A nanobody against a 14-3-3 domain-containing protein

The starting design is a 120-residue nanobody that lies across the helices of its target, a 14-3-3 domain-containing protein from Bilateria, using all three binding loops (CDRs).

Target sequence: MSTVDKEELVQKAKLAEQSERYDDMAQAMKSVTETGVELSNEERNLLSVAYKNVVGARRSSWRVISSIEQKTEASARKQQLAREYRERVEKELREICYEVLRFK

Starting nanobody: QWQLVESGGGLVQAGGSLRLSCTASGFALEDPLVAWYRQTAGNEREWVAFILTGISPEYAKSVKGRFTISRDNAKNTVYLQMNSLKPEDTAVYYCATELKDESGNWRLHWGQGTPVTVSS

Folding the sequences together gives this model.
């Protein structure tokens, strides 16, 4: 169980949002959900904003990597590296999606 | 104005199949996480499946292998193909996605639901 109280975590999330550090924002709001207390409207919105940005960034990366993988037909080594990286991003996306579903 | 409309529910015998549809108007379903949930009387809604472009769909353990979620972006529609139906699958089925409300806050939105009854 975290020793950090909810108010401190919410303030961390707001700082992370202002600094465009959305992975930190999502982690802070995930920790808020783990306190077990029902979320206020503000806290629910912070959680949603954090996860939409995190998912959006991963999907943007996924699109770029997928394009590179398709265009790198002449080099099996480069194509394999692109595929491996795409698969890593897909695993991150899947985990994030399960987290989003738990909070709802 | 935004809408989510579920359809395709009905009465079916155990072992049968149904295909549910979730069609959006006023916004695109292509980018967001879209999930199916179901609810029996007196219980909380339970998650059934989700779909997001960029990863394979995921399913609740109770439906894995029997249900398939898919997307047709040209029709702005997400489907839930339900095979080998069991009486315990009887529920009202809802699709859901997050949308910005009038106050600018992200909220989970549901359709009206489509009832499914599986008779033994």
């Amino acid at each position: 169980m975290s020793t950090v109280d909810k108010e401190e975590l919410v303030q961390k999330a707001k700082l992370a949002e202002q600094s465009e550090r959305y992975d930190d924002m999502a982690q802070a709001m995930k920790s808020v959900t783990e306190t077990g207390v029902e979320l206020s409207n503000e806290e629910r919105n912070l959680l949603s904003v954090a996860y939409k940005n995190v998912v959006g960034a991963r999907r943007s990366s996924w699109r770029v990597i997928s394009s590179i993988e398709q265009k790198t037909e002449a080099s099996a080594r480069k194509q394999q590296l692109a595929r491996e990286y795409r698969e890593r991003v897909e695993k991150e996306l899947r985990e994030i999606c399960y987290e989003v579903l738990r909070f709802k | 104005q935004w809408q989510l409309v579920e359809s395709g529910g009905g009465l079916v015998q155990a072992g049968g199949s149904l295909r549910l549809s979730c069609t959006a108007s006023g916004f695109a379903l292509e980018d967001p996480l879209v999930a199916w949930y179901r609810q029996t009387a007196g219980n909380e809604r339970e998650w059934v499946a989700f779909i997001l472009t960029g990863i394979s769909p995921e399913y609740a353990k109770s439906v894995k292998g029997r249900f398939t979620i898919s997307r047709d972006n040209a029709k702005n529609t997400v489907y839930l193909q339900m095979n080998s139906l069991k009486p315990e699958d009887t529920a009202v089925y809802y699709c859901a996605t997050e949308l910005k409300d009038e106050s600018g806050n992200w909220r989970l939105h549901w359709g009206q639901g489509t009832p499914v009854t599986v008779s033994s």

Numbering is sequential along each chain and follows no antibody scheme. The binder's Leu33, Trp47 and Phe50 cover a hydrophobic patch formed by target Cys97, Tyr98, Val100 and Leu101. Binder Asp31 and Glu58 pair with target Arg59 and Arg94, respectively, while CDR3 runs past target Asn45, Ser48 and Lys52. All structures and mutation effects here are computed, not measured.

What happens with K100E and N105Y in CDR3?

Prediction: The pair stabilizes the complex and is carried forward. Lys100 has no steady partner, whereas Glu100 forms a salt bridge with target Lys52, taking over from binder Glu98. Tyr105 keeps the packing against target Asn45 and adds a hydrogen bond. An acid plausibly suits this basic site, though either mutation could be responsible.

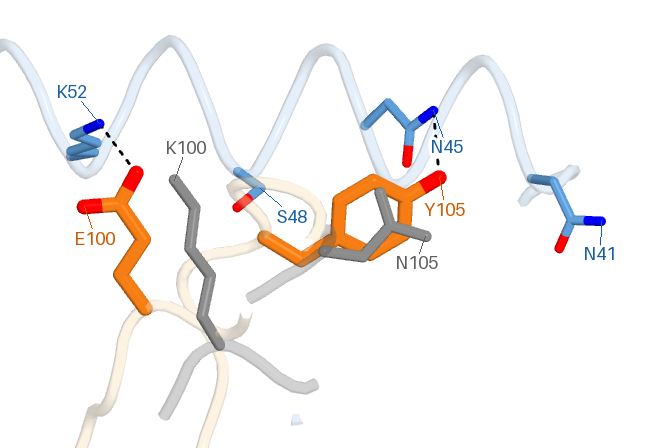
N105Y and K100E near target Asn45 and Lys52, with the old binder overlaid on the new pose, old side chains gray, new ones orange and target residues blue. In every panel, a dashed line is a polar contact in that particular model; the text follows the consensus of the predictions, so the two can differ.

How do L52N and S56P in CDR2 affect this best design so far?

Prediction: Stability is about unchanged, and neither is kept. Leu52 rests against target Arg59 and Leu93; Asn52 instead hydrogen-bonds to that arginine and meets target Cys97. Proline gives up serine's hydrogen bond to target Arg94, and binder Asp31 loses its salt bridge. Gains and losses may cancel.

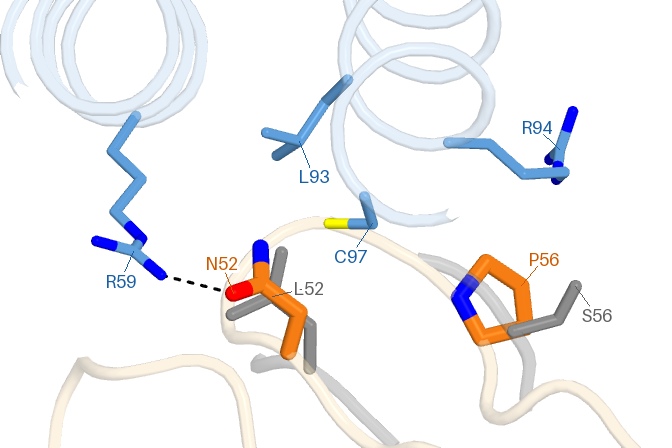
L52N and S56P beside target Arg59, Leu93, Arg94 and Cys97.

What about A35V, E58T and W106R, one in each loop?

Prediction: This mutant stabilizes the complex and becomes the best design so far. Val35 packs against target Leu101, which alanine hardly reaches. Thr58 trades the salt bridge with target Arg94 for a hydrogen bond. Arg106 loses tryptophan's packing against target Tyr51, Val55 and Val100 but hydrogen-bonds to target Asn45 and Ser48, despite lying near the target's positive Lys52. Fuller packing by valine may contribute.

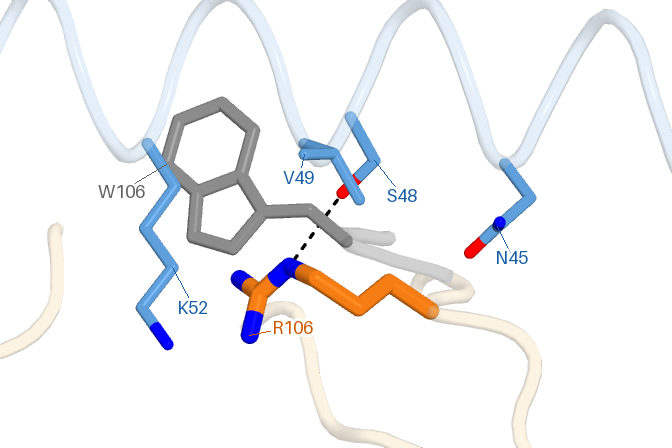
W106R near target Asn45, Ser48, Val49 and Lys52, with the old binder overlaid on the new pose.

What follows from L33G, I55F and G104I?

Prediction: They strongly destabilize the complex, leaving no reliable pose. Glycine removes the CDR1 side chain covering target Cys97 and Val100, and phenylalanine may crowd Ile55's place against target Glu90, Leu93 and Arg94. Ile104 adds bulk near target Asn45.

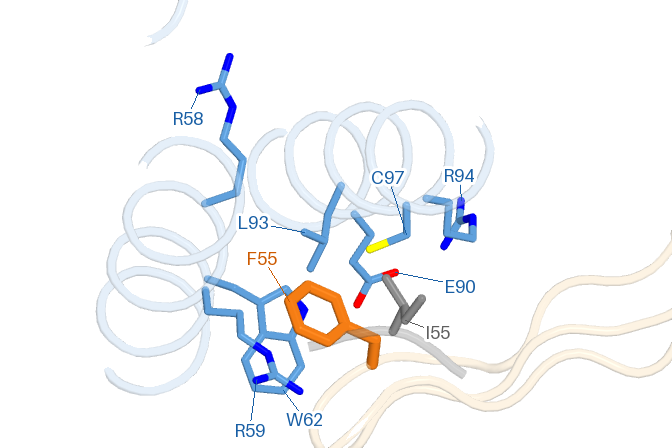
I55F among target Trp62, Glu90, Leu93 and Arg94.

How does a mutant with D31N, F50Y, L52E and Y105F fare?

Prediction: The complex is greatly destabilized, and its geometry is uncertain. Asn31 lacks the charge that pairs with target Arg59, while Phe105 drops a hydroxyl near target Asn45. Tyr50 and Glu52 bring polar groups to packing sites around target Leu101 and Leu93, where burying them could be costly.

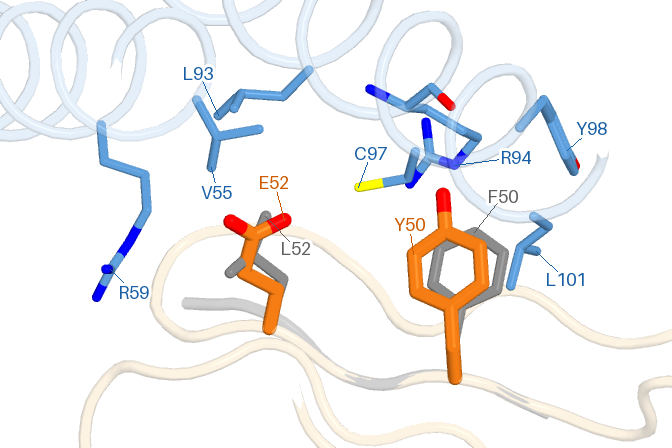
F50Y and L52E overlaid on the earlier pose, near target Arg59, Leu93, Tyr98 and Leu101.

And D31I, L52I and S56R?

Prediction: Destabilization is severe, with no dependable pose to inspect. Ile31 cannot form the salt bridge to target Arg59, and Arg56 puts a positive charge near target Arg94, so electrostatics may be to blame. Ile52 also reshapes a side chain that meets target Val55 and Leu93.

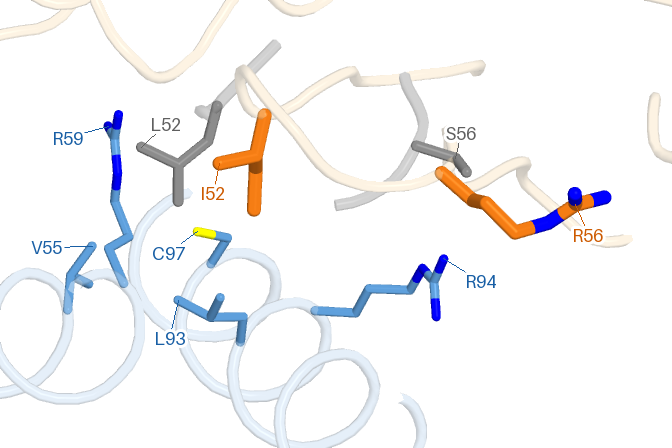
L52I and S56R near target Val55, Arg59, Leu93 and Arg94.

What if V35A and R106W restore two starting residues?

Prediction: Together they destabilize the complex. Ala35 still reaches target Leu101, though with a smaller side chain. Trp106 gains target Val55 but loses arginine's contacts with target Asn45 and Val49. Elsewhere, binder Thr58 comes away from target Tyr98, so the cost may be spread across the interface.

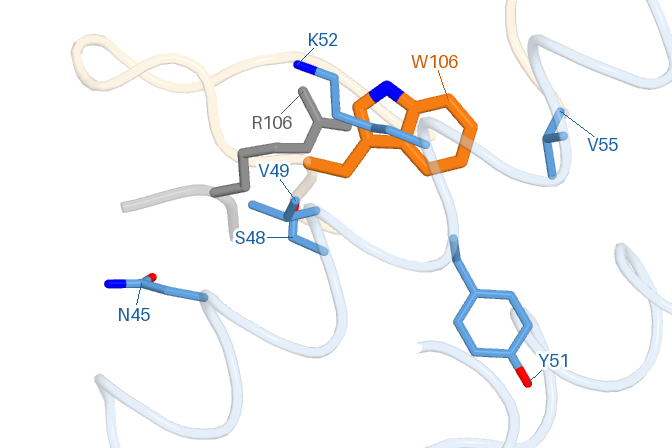
R106W beside target Asn45, Ser48, Lys52 and Val55.

What do G54H and S56Y do in CDR2?

Prediction: The mutations are destabilizing. His54 retains glycine's backbone hydrogen bond to target Trp62 and adds packing there. However, Tyr56 loses the backbone bond to target Arg94, and binder Thr53 loses its own to target Arg59. This turn may accommodate small residues more easily.

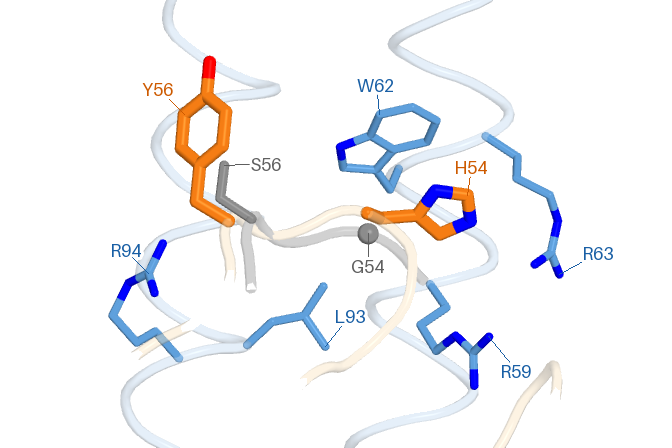
G54H and S56Y near target Arg59, Trp62 and Arg94.

Where do V35I, F50V, L52F and R107Q lead?

Prediction: They sharply destabilize the complex, and no trustworthy pose emerges. Val50 removes the ring spanning target Cys97, Tyr98 and Leu101, while Ile35 and Phe52 enlarge other packing residues. Gln107 replaces an arginine that only grazes target Asn41. Shape probably matters as well as hydrophobicity.

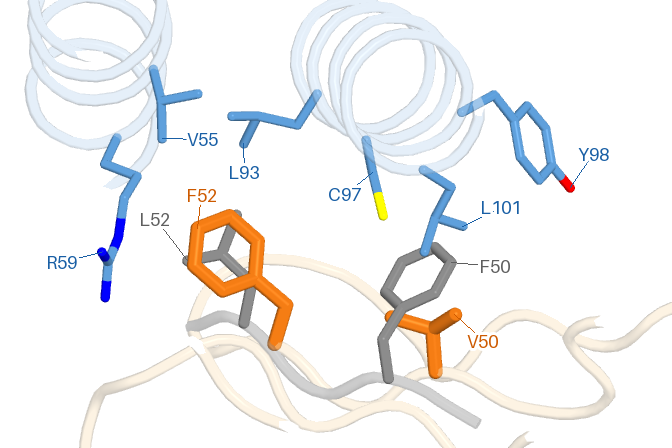
L52F and F50V with target Arg59, Leu93, Cys97, Tyr98 and Leu101.

What is the effect of V35A, T58E and Y105E?

Prediction: This combination strongly destabilizes the complex. Glu58 regains its salt bridge with target Arg94, Glu105 forms one with target Arg44, and Ala35 still meets target Leu101. These contacts alone do not explain the drop; losing Tyr105's packing against target Asn41 and Asn45 may outweigh the new charge pairs.

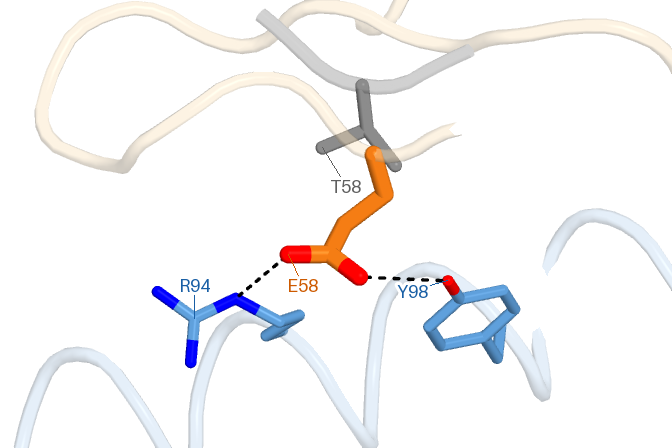
T58E beside target Arg94 and Tyr98.

How about P32L, T58E, E98F and R106W?

Prediction: The complex is stabilized, making this the best design so far. Phe98 exchanges glutamate's hydrogen bond to target Ser48 for hydrophobic contact with target Val100. Glu58 pairs with target Arg94, and Trp106 lies against target Lys52 and Val55. Binder Glu100 and Gly104 also engage that lysine, while Leu32 has no steady target contact. Since T58E and R106W also occur in destabilized mutants, Phe98 is a plausible contributor, though it is not tested alone.

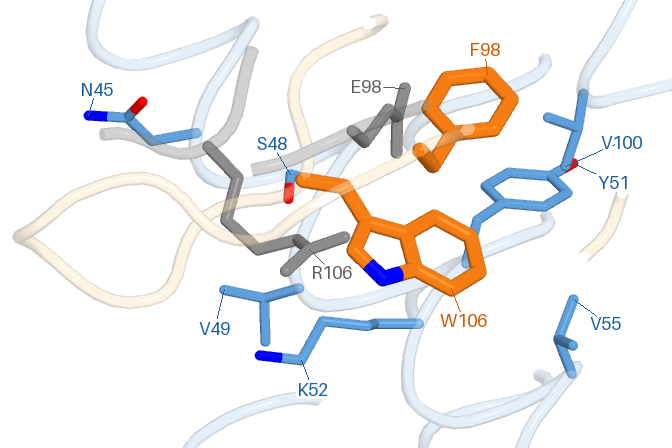
R106W and E98F near target Ser48, Lys52, Val55 and Val100.

What comes of I55L, E58D and Y105E on this background?

Prediction: They destabilize the complex. Leu55 keeps isoleucine's partners, and Asp58 preserves the salt bridge to target Arg94. The clearest change is at Glu105, which abandons tyrosine's packing against target Asn45, Ser48 and Val49, suggesting that this surface prefers a ring.

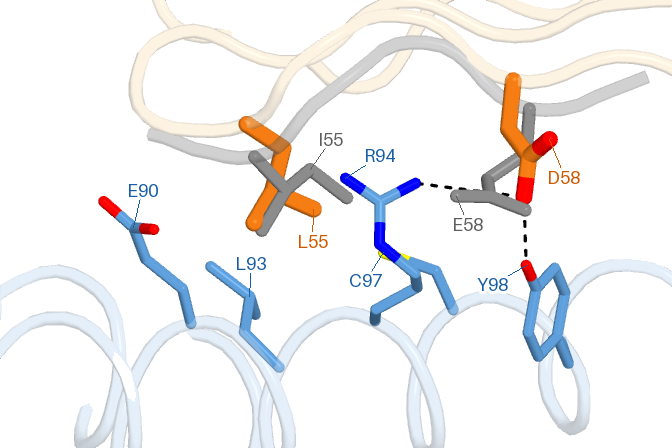
I55L and E58D with target Glu90, Leu93, Arg94 and Tyr98.

How does the complex respond to D31F and L52M?

Prediction: It is destabilized. Met52 meets target Arg59 and Leu93 just as leucine does. Phe31 keeps the backbone hydrogen bond to that arginine but cannot pair with its charge, which is the likelier cost.

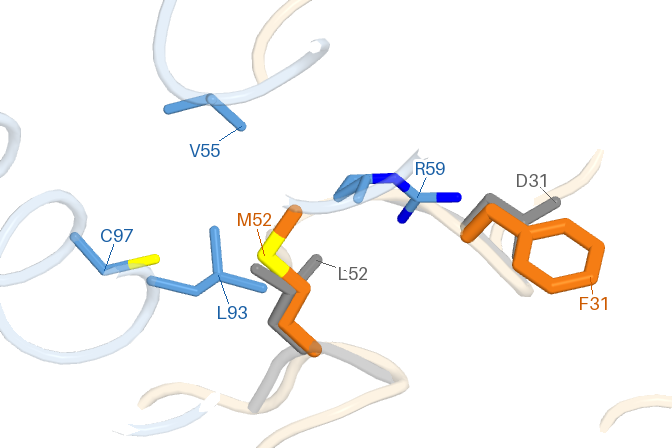
L52M and D31F near target Val55, Arg59 and Leu93.

What happens when E58W and G104Y introduce aromatic rings?

Prediction: A large destabilization follows. Trp58 still leans on target Arg94 but forfeits both the salt bridge and the hydrogen bond to target Tyr98. Tyr104 loses glycine's backbone bond to target Lys52, and neighboring binder Tyr105 leaves target Ser48 and Val49. Either ring could be disruptive.

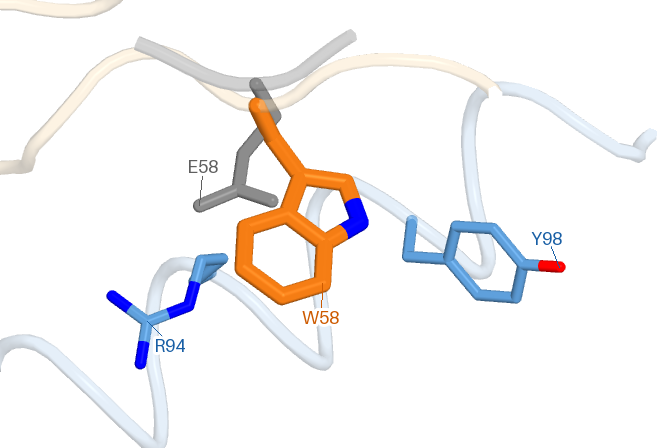
E58W beside target Arg94 and Tyr98.

And L33F with F50L and E100Q?

Prediction: These greatly destabilize the complex. Phe33 extends leucine's reach to target Val100 and Leu101, but Leu50 no longer meets target Tyr98, and neutral Gln100 lets go of target Lys52. The added packing apparently cannot make up for those losses.

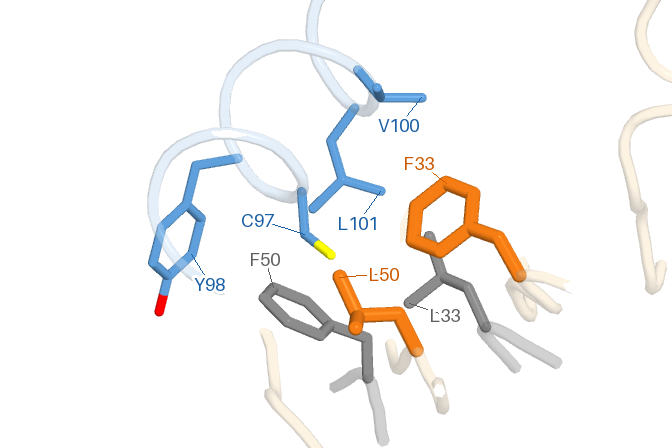
F50L and L33F near target Cys97, Tyr98, Val100 and Leu101.

What if L52N and S56P return alongside V35A and Y105E?

Prediction: The mutant is strongly destabilizing. Asn52 again hydrogen-bonds to target Arg59 as binder Asp31 loses its salt bridge, and Pro56 drops the bond to target Arg94. Ala35 and Glu105 only brush target Leu101 and Asn45, respectively. The CDR2 pair is neutral on an earlier background, which points tentatively to the lost valine and tyrosine packing.

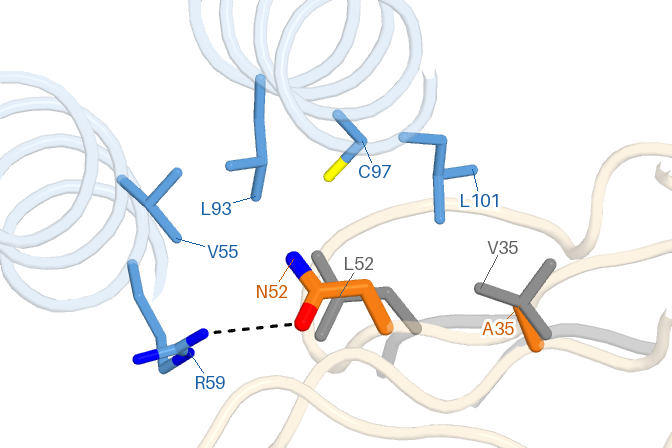
L52N and V35A with target Arg59, Cys97 and Leu101.

What do V35A, F98L, S103D and Y105E do together?

Prediction: They destabilize the complex. Ala35 and Leu98 retain contact with target Leu101 and Val100, respectively, while Asp103, replacing an unengaged serine, scarcely reaches target Asn45. Glu105 merely skims the helix that tyrosine packs against, again a likely cost.

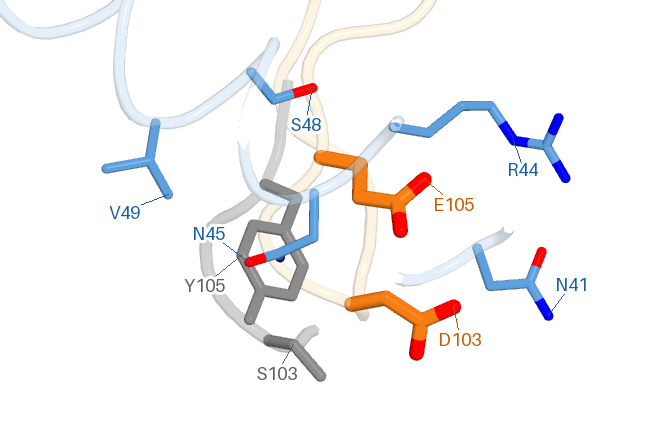
Y105E and S103D near target Asn41, Arg44, Asn45 and Ser48.

How do D31Y and S56D fare?

Prediction: The pair destabilizes the complex. Tyr31 keeps the backbone bond to target Arg59 but replaces the salt bridge with packing. Asp56 loses serine's hydrogen bond to target Arg94 and finds no steady partner, so an acid near an arginine does not guarantee a pair.

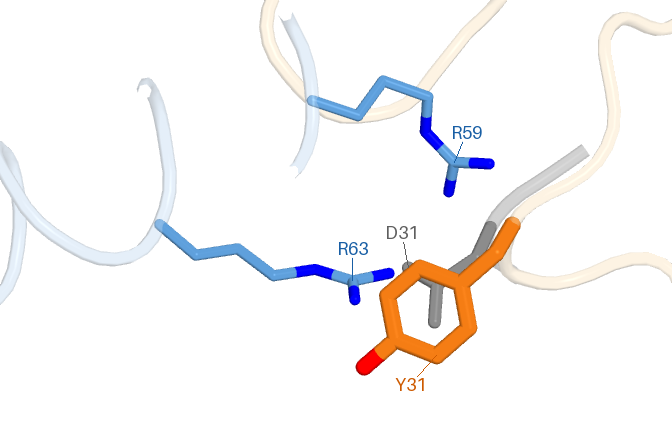
D31Y beside target Arg59 and Arg63.

The best design overall differs from the start by P32L, A35V, E98F, K100E and N105Y. It is predicted to form a far more stable complex, with a confidently modelled interface.

Its sequence: QWQLVESGGGLVQAGGSLRLSCTASGFALEDLLVVWYRQTAGNEREWVAFILTGISPEYAKSVKGRFTISRDNAKNTVYLQMNSLKPEDTAVYYCATFLEDESGYWRLHWGQGTPVTVSS

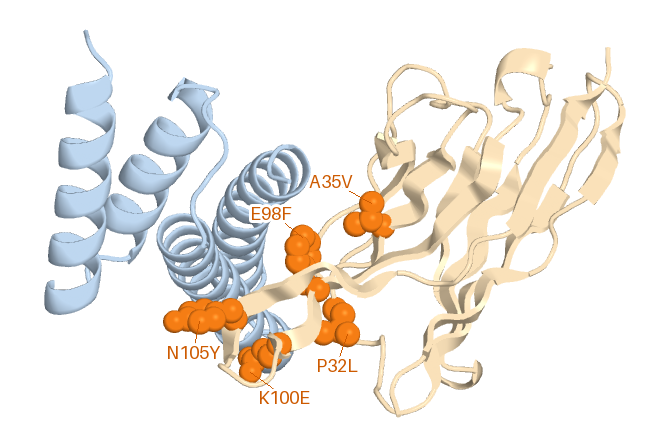
The whole final complex, with the target pale blue, the binder pale orange and side chains that differ from the start as orange spheres.

Because the mutations come in groups, preferences at single positions remain inferences. The predictions favor a fitted hydrophobic center: binder Leu33, Val35, Trp47, Phe50 and Phe98 over target Cys97, Tyr98, Val100 and Leu101, with binder Leu52 and Ile55 against target Leu93. Around it, they favor acids at binder positions 31, 58 and 100, facing target Arg59, Arg94 and Lys52. They also favor an aromatic Tyr105 along the helix bearing target Asn45, while binder position 106 accommodates tryptophan or arginine depending on context. The changes to avoid in the binder are neutralizing Asp31 or Glu100, shrinking Val35 or Phe50, placing glutamate at 105, and adding bulk at 54, 56, 58 or 104.